Target, a gamma-glutamylcyclotransferase AIG2-like domain-containing protein: MLYFAYGQTLSRKQMKEICPDAAPKQSAALANYKLVFLGYSRKWHGALASIKPSRGDRAKGGLYEISESGLRKLDAHEEFPANSERIKVNVHDDDGNMLEAFTHTRRRSDDEGKPSAEYLAVIQQAYHEWGLI

Starting antibody Fv, numbered sequentially along each chain: VH: QVQLVQSGAEVKKPGASVKVSCKAFGYNFIFSSIHWVRQAPGQGLEWVGWIDTRDGFTYYAQKFQGRVTMTRDTSISTAYMELSRLRSDDTAVYYCARRGLLLGGLDIWGQGTMVTVSS VL: DIQMTQSPSSVSASVGDRVTIACRASESISNELNWYQQRPGKAPQLLIYAADILQSGVPSRFSGSGSGTDFTLTINSLQPEDFATYYCQQSYSGPLTFGGGTKLEIK

Folding the sequences together gives this model.
């Protein structure tokens, strides 16, 4: 199954620690969604990456191939179902192919907040790894 | 070195069209969006629109809808902005800029292209 | 569209002064506020993104603060090369929008 990563799990180093059998595939974009930062993490000292519906925006990320046991590890990492939602999304690759993938979001009722510089740097580096910037 | 290099200055008559080019160097062109921003003489910055260089998706400021077309040629790492039915108030410096930062600003700017529209 | 209001429109200051420029958004933009410097005859340059993160190579005398709707750029110990126009810009929602600019003149 496919998993769409756009935050911490986009980092190949971080994903390897969380879900060791995840296999990186291709970059993708989720239309009409925007990257936002919600809630608070004691580990990162700031808000965590999420996505929200936003017409005309695109959330960029990468696809991993994962197993059912990999999805359960990602559930645990994302604190699903207590602090997150798992959803299916349709993403587009560079060739315009539509692919169905799982992803996680923070609960929409969480307040918007500021990510820490350290957390943002991890995600920025992940964007470079995937050629998204 | 990462940079954006734009085409040279243009002088146009009202009613004509102009096409400005923006060539990227030092990074993979399809990995970032290109934004176009203009500045009339003595005025502030005005956002025109953007293009996702990966797949050609565009979004234009409402003011320019129907007059602006943004395209790219990935084989030569070049973005284009074409503005039609030019008016004297389209006289401005036109910048291309890359949005390559998470939560980001426009981190790399072209040198600007002066477009003068005069009768 | 999100409107950005800068104040003041111009300021005159001496080398060594502390200068503060304000930017207000018409609705919350979280921390997605950027600051640019434009020297005469030059393209804008990114100074600060995400409200308070300095772009690489920007001197530490520049700082940003704020979140939500109210943001501030501060220049501590003004230098002669800081003579320029400064723009805020929101990147929270399309279309992207700029403030009207603040012209900083050195006495």
């Amino acid at each position: 199954m496919l998993y769409f990563a756009y935050g911490q799990t986009l980092s190949r180093k971080q994903m390897k620690e969380i879900c060791p059998d995840a296999a990186p595939k291709q970059s993708a974009a989720l239309a009409n969604y925007k990257l936002v930062f919600l809630g608070y993490s004691r580990k990162w000292h700031g808000a965590l990456a999420s996505i929200k519906p936003s017409r005309g925006d695109r959330a960029k990320g990468g696809l991993y191939e994962i197993s059912e046991s990999g999805l359960r590890k990602l559930d645990a990492h994302e604190e699903f179902p207590a602090n997150s939602e798992r959803i299916k999304v349709n993403v587009h690759d560079d060739d315009g192919n539509m692919l169905e993938a799982f992803t996680h979001t923070r609960r929409r009722s969480d307040d918007e907040g500021k990510p820490s510089a350290e957390y943002l740097a991890v995600i920025q580096q992940a964007y470079h790894e995937w050629g998204l910037i | 070195q990462v940079q954006l290099v734009q085409s040279g200055a243009e002088v146009k008559k009202p009613g004509a069209s102009v096409k400005v080019s923006c060539k990227a160097f030092g990074y993979n062109f399809i990995f970032s969006s290109i934004h176009w921003v203009r500045q009339a003489p003595g005025q502030g910055l005005e956002w025109v629109g953007w293009i996702d260089t990966r797949d050609g998706f565009t979004y234009y400021a409402q003011k320019f809808q129907g007059r602006v077309t943004m395209t790219r040629d990935t084989s030569i790492s070049t973005a284009y902005m074409e503005l039609s039915r030019l008016r004297s108030d389209d006289t401005a410096v036109y910048y291309c800029a890359r949005r390559g930062l998470l939560l980001g600003g426009l981190d790399i700017w072209g040198q600007g292209t002066m477009v003068t529209v005069s009768s | 569209d999100i409107q950005m209001t800068q104040s003041p429109s111009s300021v005159s200051a001496s080398v060594g002064d502390r200068v503060t420029i304000a930017c207000r958004a018409s609705e919350s933009i979280s921390n997605e506020l950027n600051w640019y410097q434009q020297r005469p005859g030059k393209a804008p340059q990114l100074l600060i993104y995400a409200a308070d993160i300095l772009q690489s190579g920007v001197p530490s005398r520049f700082s940003g603060s704020g979140s939500g709707t109210d943001f501030t750029l501060t220049i501590n110990s003004l230098q002669p090369e800081d003579f320029a126009t400064y723009y805020c810009q929101q990147s929270y929602s399309g279309p992207l929008t700029f403030g009207g600019g603040t012209k900083l003149e050195i006495k």

All structures and binding changes here are computed predictions rather than measurements.

VL p.Ser30Gln lengthens a CDR-L1 serine that only grazes target Glu112 and Gly113. With it in place, the binder is predicted to bind better than the starting design, and this variant becomes the baseline. The glutamine rests against target Glu112 and hydrogen-bonds to its backbone, so extra reach probably helps. Elsewhere, VH Arg99 gains a salt bridge to target Asp57, while VL Tyr92 loses hydrogen bonds.

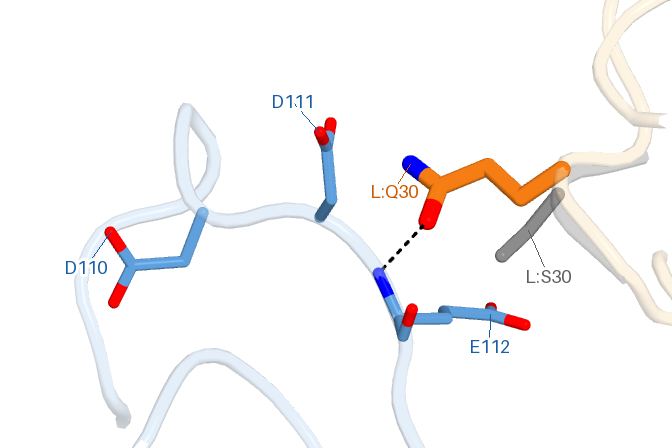
VL p.Ser30Gln beside target Asp110, Asp111 and Glu112, with the old side chain gray, the new one orange and target residues blue. These views use one predicted model apiece and draw its polar contacts as dashes; some don't hold up in repeat predictions, and the text doesn't count them.

VH p.Phe31Asp replaces a CDR-H1 ring lying against target Leu132 and Ile133. Computed against the baseline, the outcome is strongly negative for binding, and the mutation is dropped. No reliable pose emerges. A charge is probably costly to bury beside these nonpolar side chains.

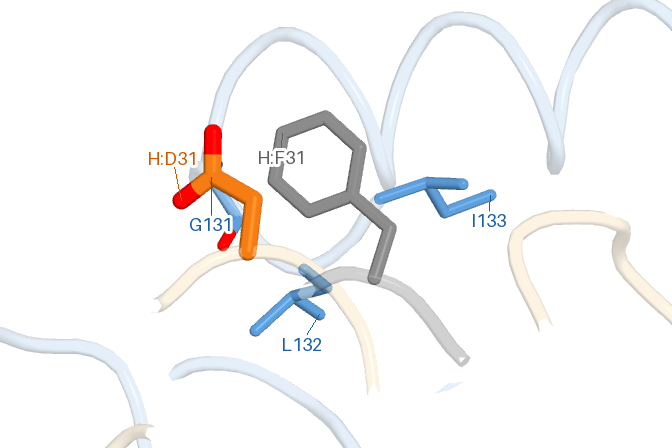
VH p.Phe31Asp with target Gly131, Leu132 and Ile133.

VL p.Asp52Thr removes a CDR-L2 carboxylate paired with target Lys114. Predicted affinity is greatly diminished, and the baseline stands. The variant cannot be placed with confidence, leaving it unclear whether the lost charge matters or threonine's branched shape disturbs the loop.

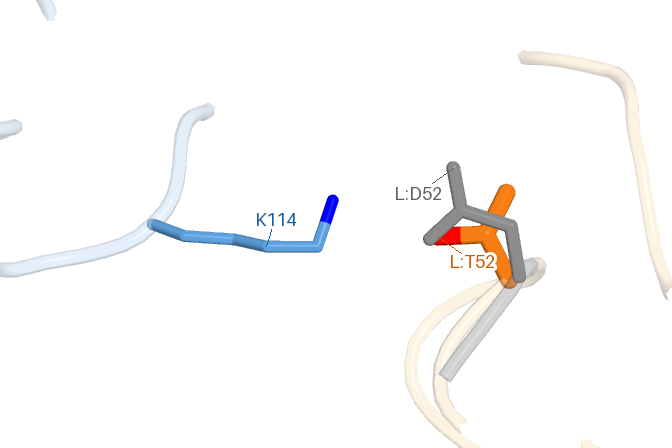
VL p.Asp52Thr overlaid on the baseline pose near target Lys114.

VL p.Asn31Ser shortens a CDR-L1 residue in marginal contact with target Glu112 and Gly113. Modelled binding strength seems lower than for the baseline, so asparagine stays. The new pose is uncertain, and the sparse original contacts do not explain the loss.

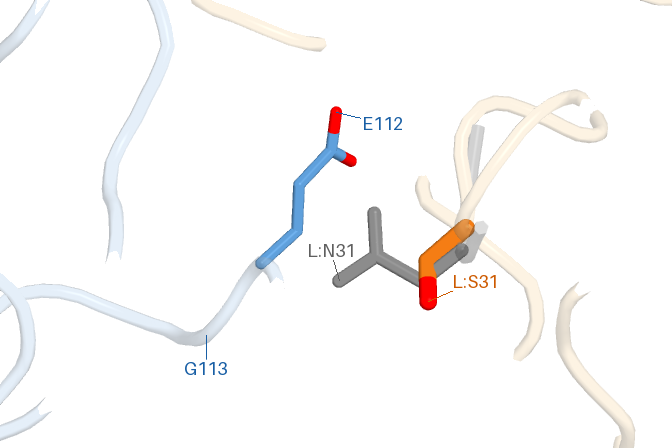
VL p.Asn31Ser overlaid on the baseline pose near target Glu112 and Gly113.

VH p.Phe57Val changes a CDR-H2 ring that leans on target Arg58. In this binder, the mutation is predicted to reduce binding sharply and is not kept. There is no dependable pose, but valine probably cannot replace the broad aromatic face that suits an arginine.

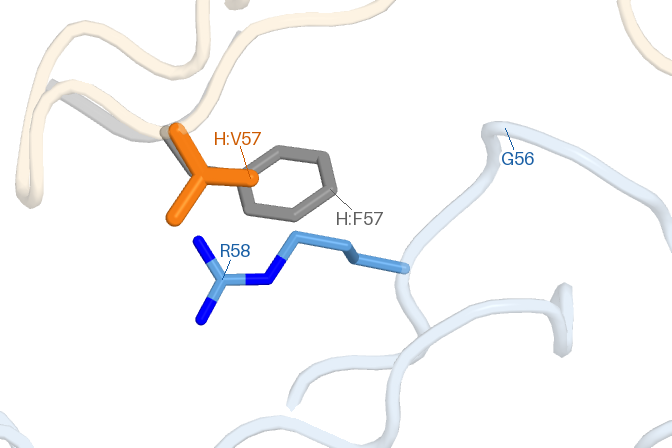
VH p.Phe57Val overlaid on the baseline pose near target Gly56 and Arg58.

VL p.Ser93Leu alters a CDR-L3 serine that brushes target Ser54 and Arg55. Predicted binding is severely impaired, and the baseline is unchanged. The complex has no trustworthy geometry. A bulky hydrocarbon may fit poorly against this polar target loop.

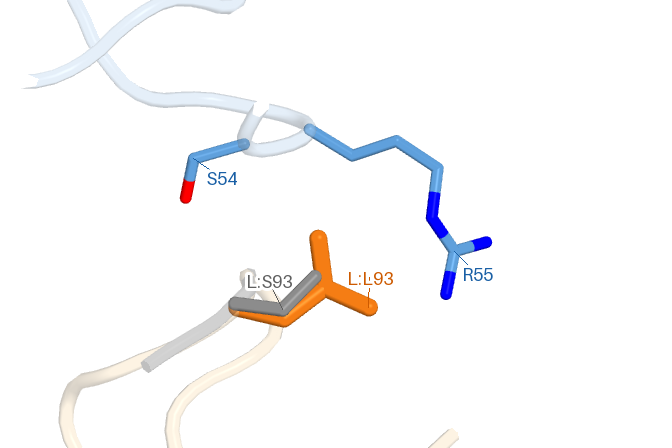
VL p.Ser93Leu overlaid on the baseline pose near target Ser54 and Arg55.

VH p.Leu101Gly + VL p.Ser91Asp changes a CDR-H3 leucine touching target Ile133 and a CDR-L3 serine whose backbone hydrogen-bonds to target Lys34. With both in place, the binder is expected to bind far better, and the pair enters the baseline. VL Asp91 keeps the backbone bond and adds a salt bridge to that lysine, while VH Gly101 makes no lasting contact. VH Arg54 gains a hydrogen bond to target Ser27, and VH Leu102 leaves target Leu120. Charge pairing and a more flexible CDR-H3 could each contribute, but neither mutation is tested alone.

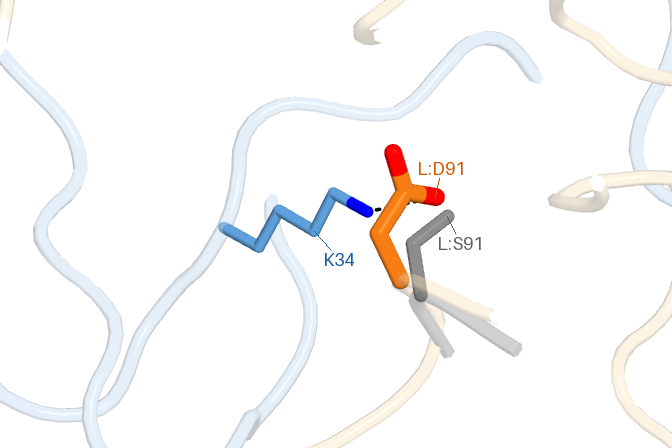
VL p.Ser91Asp with target Lys34.

VL p.Glu32Lys + p.Ile53Leu reverses a CDR-L1 charge that bridges target Lys34 and Lys52 near target Glu112, and reshapes a CDR-L2 side chain resting on target Lys114. The computed outcome is strongly negative for binding, so neither is retained. VL Lys32 hydrogen-bonds to the backbone of target Leu35, but the salt bridges vanish and VL Leu53 has no stable contact. Placing a positive charge among lysines is a likely cost, though the two mutations' effects cannot be separated.

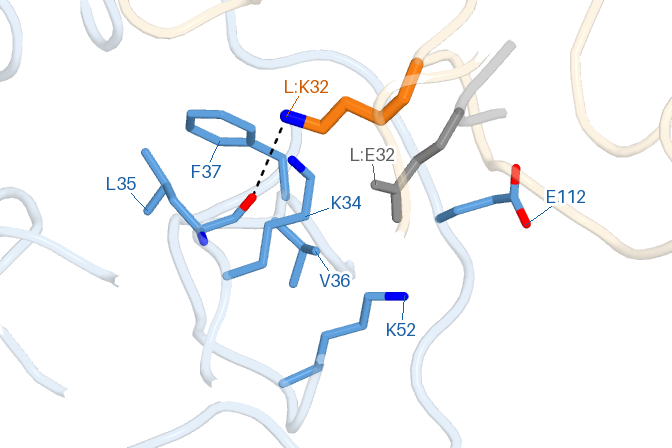
VL p.Glu32Lys among target Lys34, Leu35, Lys52 and Glu112.

VL p.Ser93Asp puts an acid where serine skims target Ser54 and Arg55. Predicted affinity is improved, making this the new baseline. The aspartate lies against target Arg55, forming a salt bridge and a hydrogen bond to its backbone. Closer polar engagement of this loop likely explains the gain.

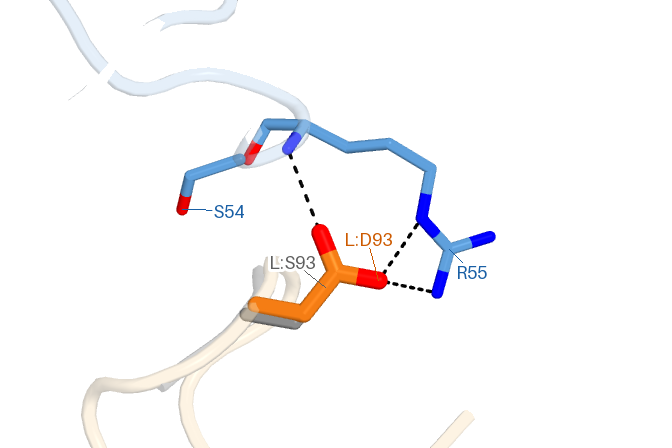
VL p.Ser93Asp with target Ser54 and Arg55.

VH p.Phe31Gln substitutes an amide for the ring now covering target Gly131, Leu132 and Ile133. Computed binding strength seems about level with the baseline, which keeps phenylalanine. Glutamine touches the same residues, and VH Leu102 also reaches target Ile133. Compared with the earlier aspartate, this suggests that a sizeable neutral side chain suffices.

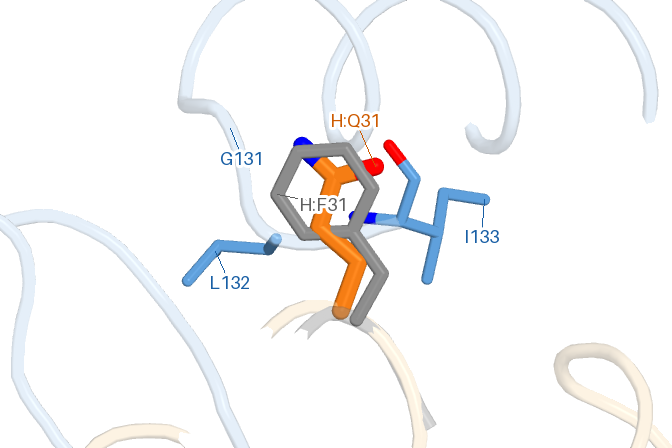
VH p.Phe31Gln with target Gly131, Leu132 and Ile133.

VL p.Pro95Lys replaces a CDR-L3 proline that scarcely meets target Arg55. In this binder, the mutation greatly reduces predicted binding and is discarded. Lysine finds no steady partner, and target Arg55 loses both its salt bridge to VL Asp1 and its backbone bond to VL Asp93. Proline may hold the loop in shape, and a positive charge near the arginine may add to the penalty.

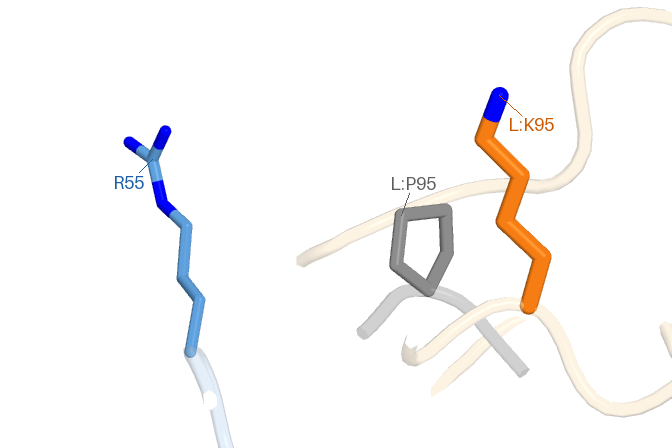
VL p.Pro95Lys with target Arg55.

VL p.Asp93Thr neutralizes the residue holding target Arg55 by both side chain and backbone. Modelled binding is roughly preserved, and aspartate stays in the baseline. Threonine gives up the salt bridge and packing but keeps the hydrogen bond to the target backbone. That bond, absent with serine and impossible for a leucine side chain, may matter more than charge.

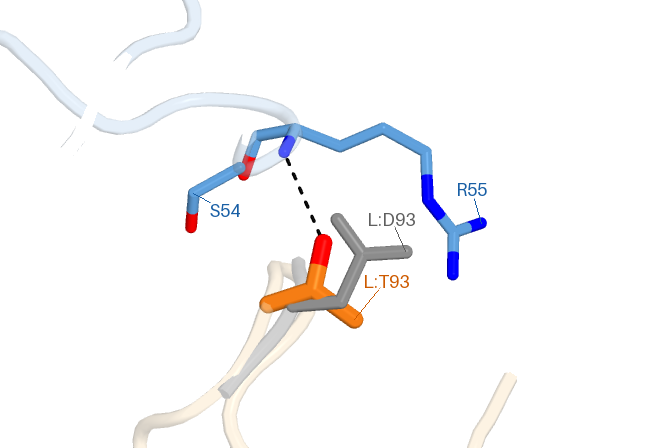
VL p.Asp93Thr with target Ser54 and Arg55.

VL p.Glu32Gly strips away the side chain that pairs with target Lys34 and Lys52 and abuts target Glu112. With it in place, the binder is predicted to bind far worse, so glutamate remains. Glycine only grazes target Glu112, and neighboring CDR-L3 contacts rearrange. The lost salt bridges probably outweigh any relief from having two acids close together.

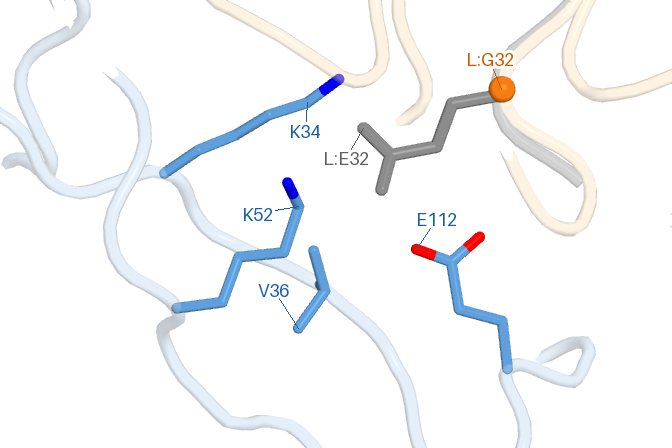
VL p.Glu32Gly with target Lys34, Val36, Lys52 and Glu112.

VH p.Leu102Asp + VL p.Tyr92Phe changes a CDR-H3 leucine nestled against target Leu35, Gln124 and Tyr127, and a CDR-L3 tyrosine that lies on target Lys52 and bonds through its backbone to target Lys52 and Ser54. Computed against the baseline, the outcome is strongly negative for binding, and both are dropped. No credible pose results. Burying an acid in a largely nonpolar patch is a plausible cause, although the missing tyrosine hydroxyl could also matter.

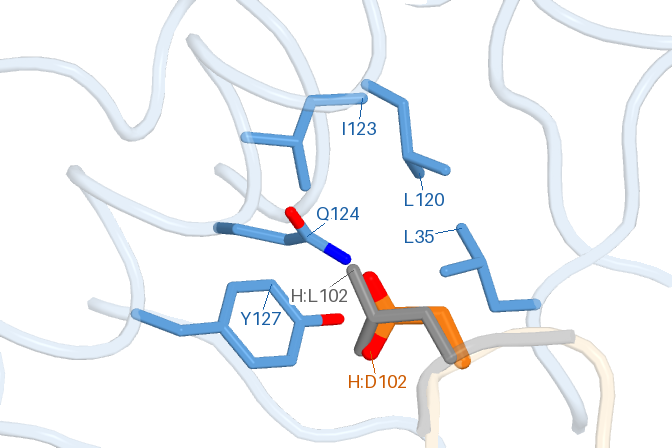
VH p.Leu102Asp with target Leu35, Leu120, Ile123, Gln124 and Tyr127.

VL p.Asp52Met exchanges the salt-bridge partner of target Lys114 for a flexible, neutral residue. Predicted affinity is essentially retained, and the baseline stays as it is. Methionine makes no persistent target contact, so the bridge appears dispensable here. The earlier threonine penalty may instead reflect branching near the backbone, or the different baseline it was tested on.

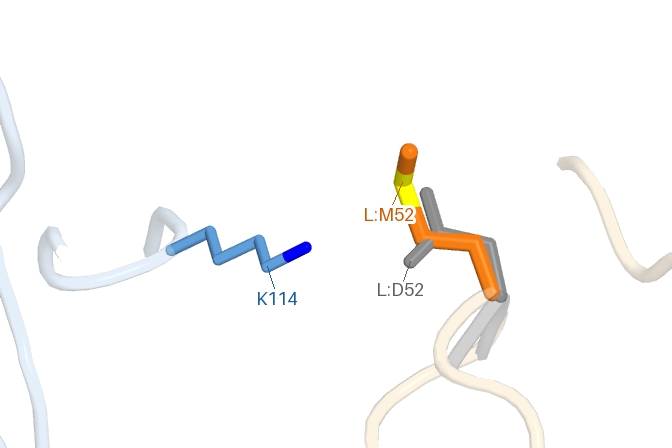
VL p.Asp52Met with target Lys114.

VH p.Tyr59Asn shrinks a CDR-H2 residue touching target Gly56. Predicted binding strength seems about level with the baseline, and the mutation is not adopted. Asparagine still reaches that glycine, although VH Trp50 no longer packs against it. The tyrosine ring appears unnecessary for this contact.

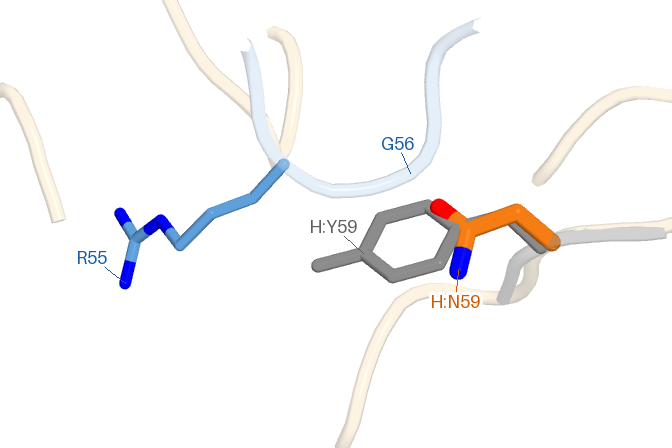
VH p.Tyr59Asn with target Arg55 and Gly56.

The best design carries VH p.Leu101Gly and VL p.Ser30Gln + p.Ser91Asp + p.Ser93Asp, and is predicted to bind far better than the start, with a confidently modelled interface: VH: QVQLVQSGAEVKKPGASVKVSCKAFGYNFIFSSIHWVRQAPGQGLEWVGWIDTRDGFTYYAQKFQGRVTMTRDTSISTAYMELSRLRSDDTAVYYCARRGGLLGGLDIWGQGTMVTVSS VL: DIQMTQSPSSVSASVGDRVTIACRASESIQNELNWYQQRPGKAPQLLIYAADILQSGVPSRFSGSGSGTDFTLTINSLQPEDFATYYCQQDYDGPLTFGGGTKLEIK

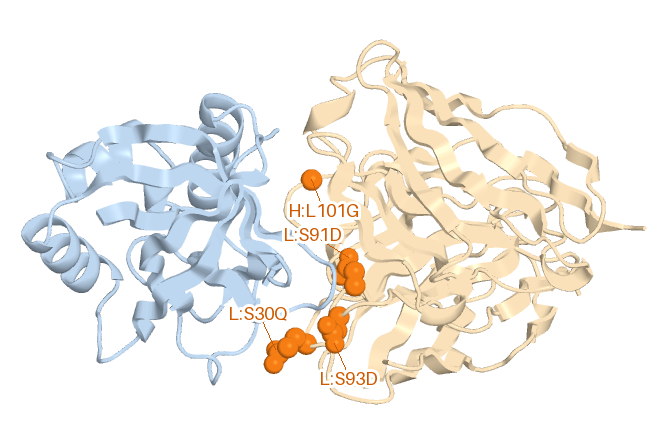
The final complex, with the target pale blue, the binder pale orange and side chains that differ from the start as orange spheres.

Against this target, the predictions favor acidic and hydrogen-bonding side chains facing its basic residues. VL Glu32 pairs with target Lys34 and Lys52, supported by VL Asp91, which was tested only alongside VH Gly101. At VL position 93, aspartate or threonine can bond to the backbone of target Arg55. VL Gln30 and Asn31 suit the backbone of target Glu112, and proline is preferred to lysine at VL position 95. VH Asp52, Arg54, Asp55 and Arg99 supply further modelled salt bridges, though none was varied.

For packing, the predictions favor an aromatic ring at VH position 57 against target Arg58, and a sizeable neutral residue at VH position 31 against the target's C-terminus. VH Leu102 and Leu103 cover the nonpolar surface around target Leu35, Phe37 and Tyr127 and probably need to stay hydrophobic. VH position 59 tolerates asparagine, and VL position 52 tolerates methionine, although threonine fares badly there. The changes to avoid are acids on the nonpolar patches, loss of the acid at VL position 32, leucine at VL position 93, and new positive charges beside the target's lysines and arginines.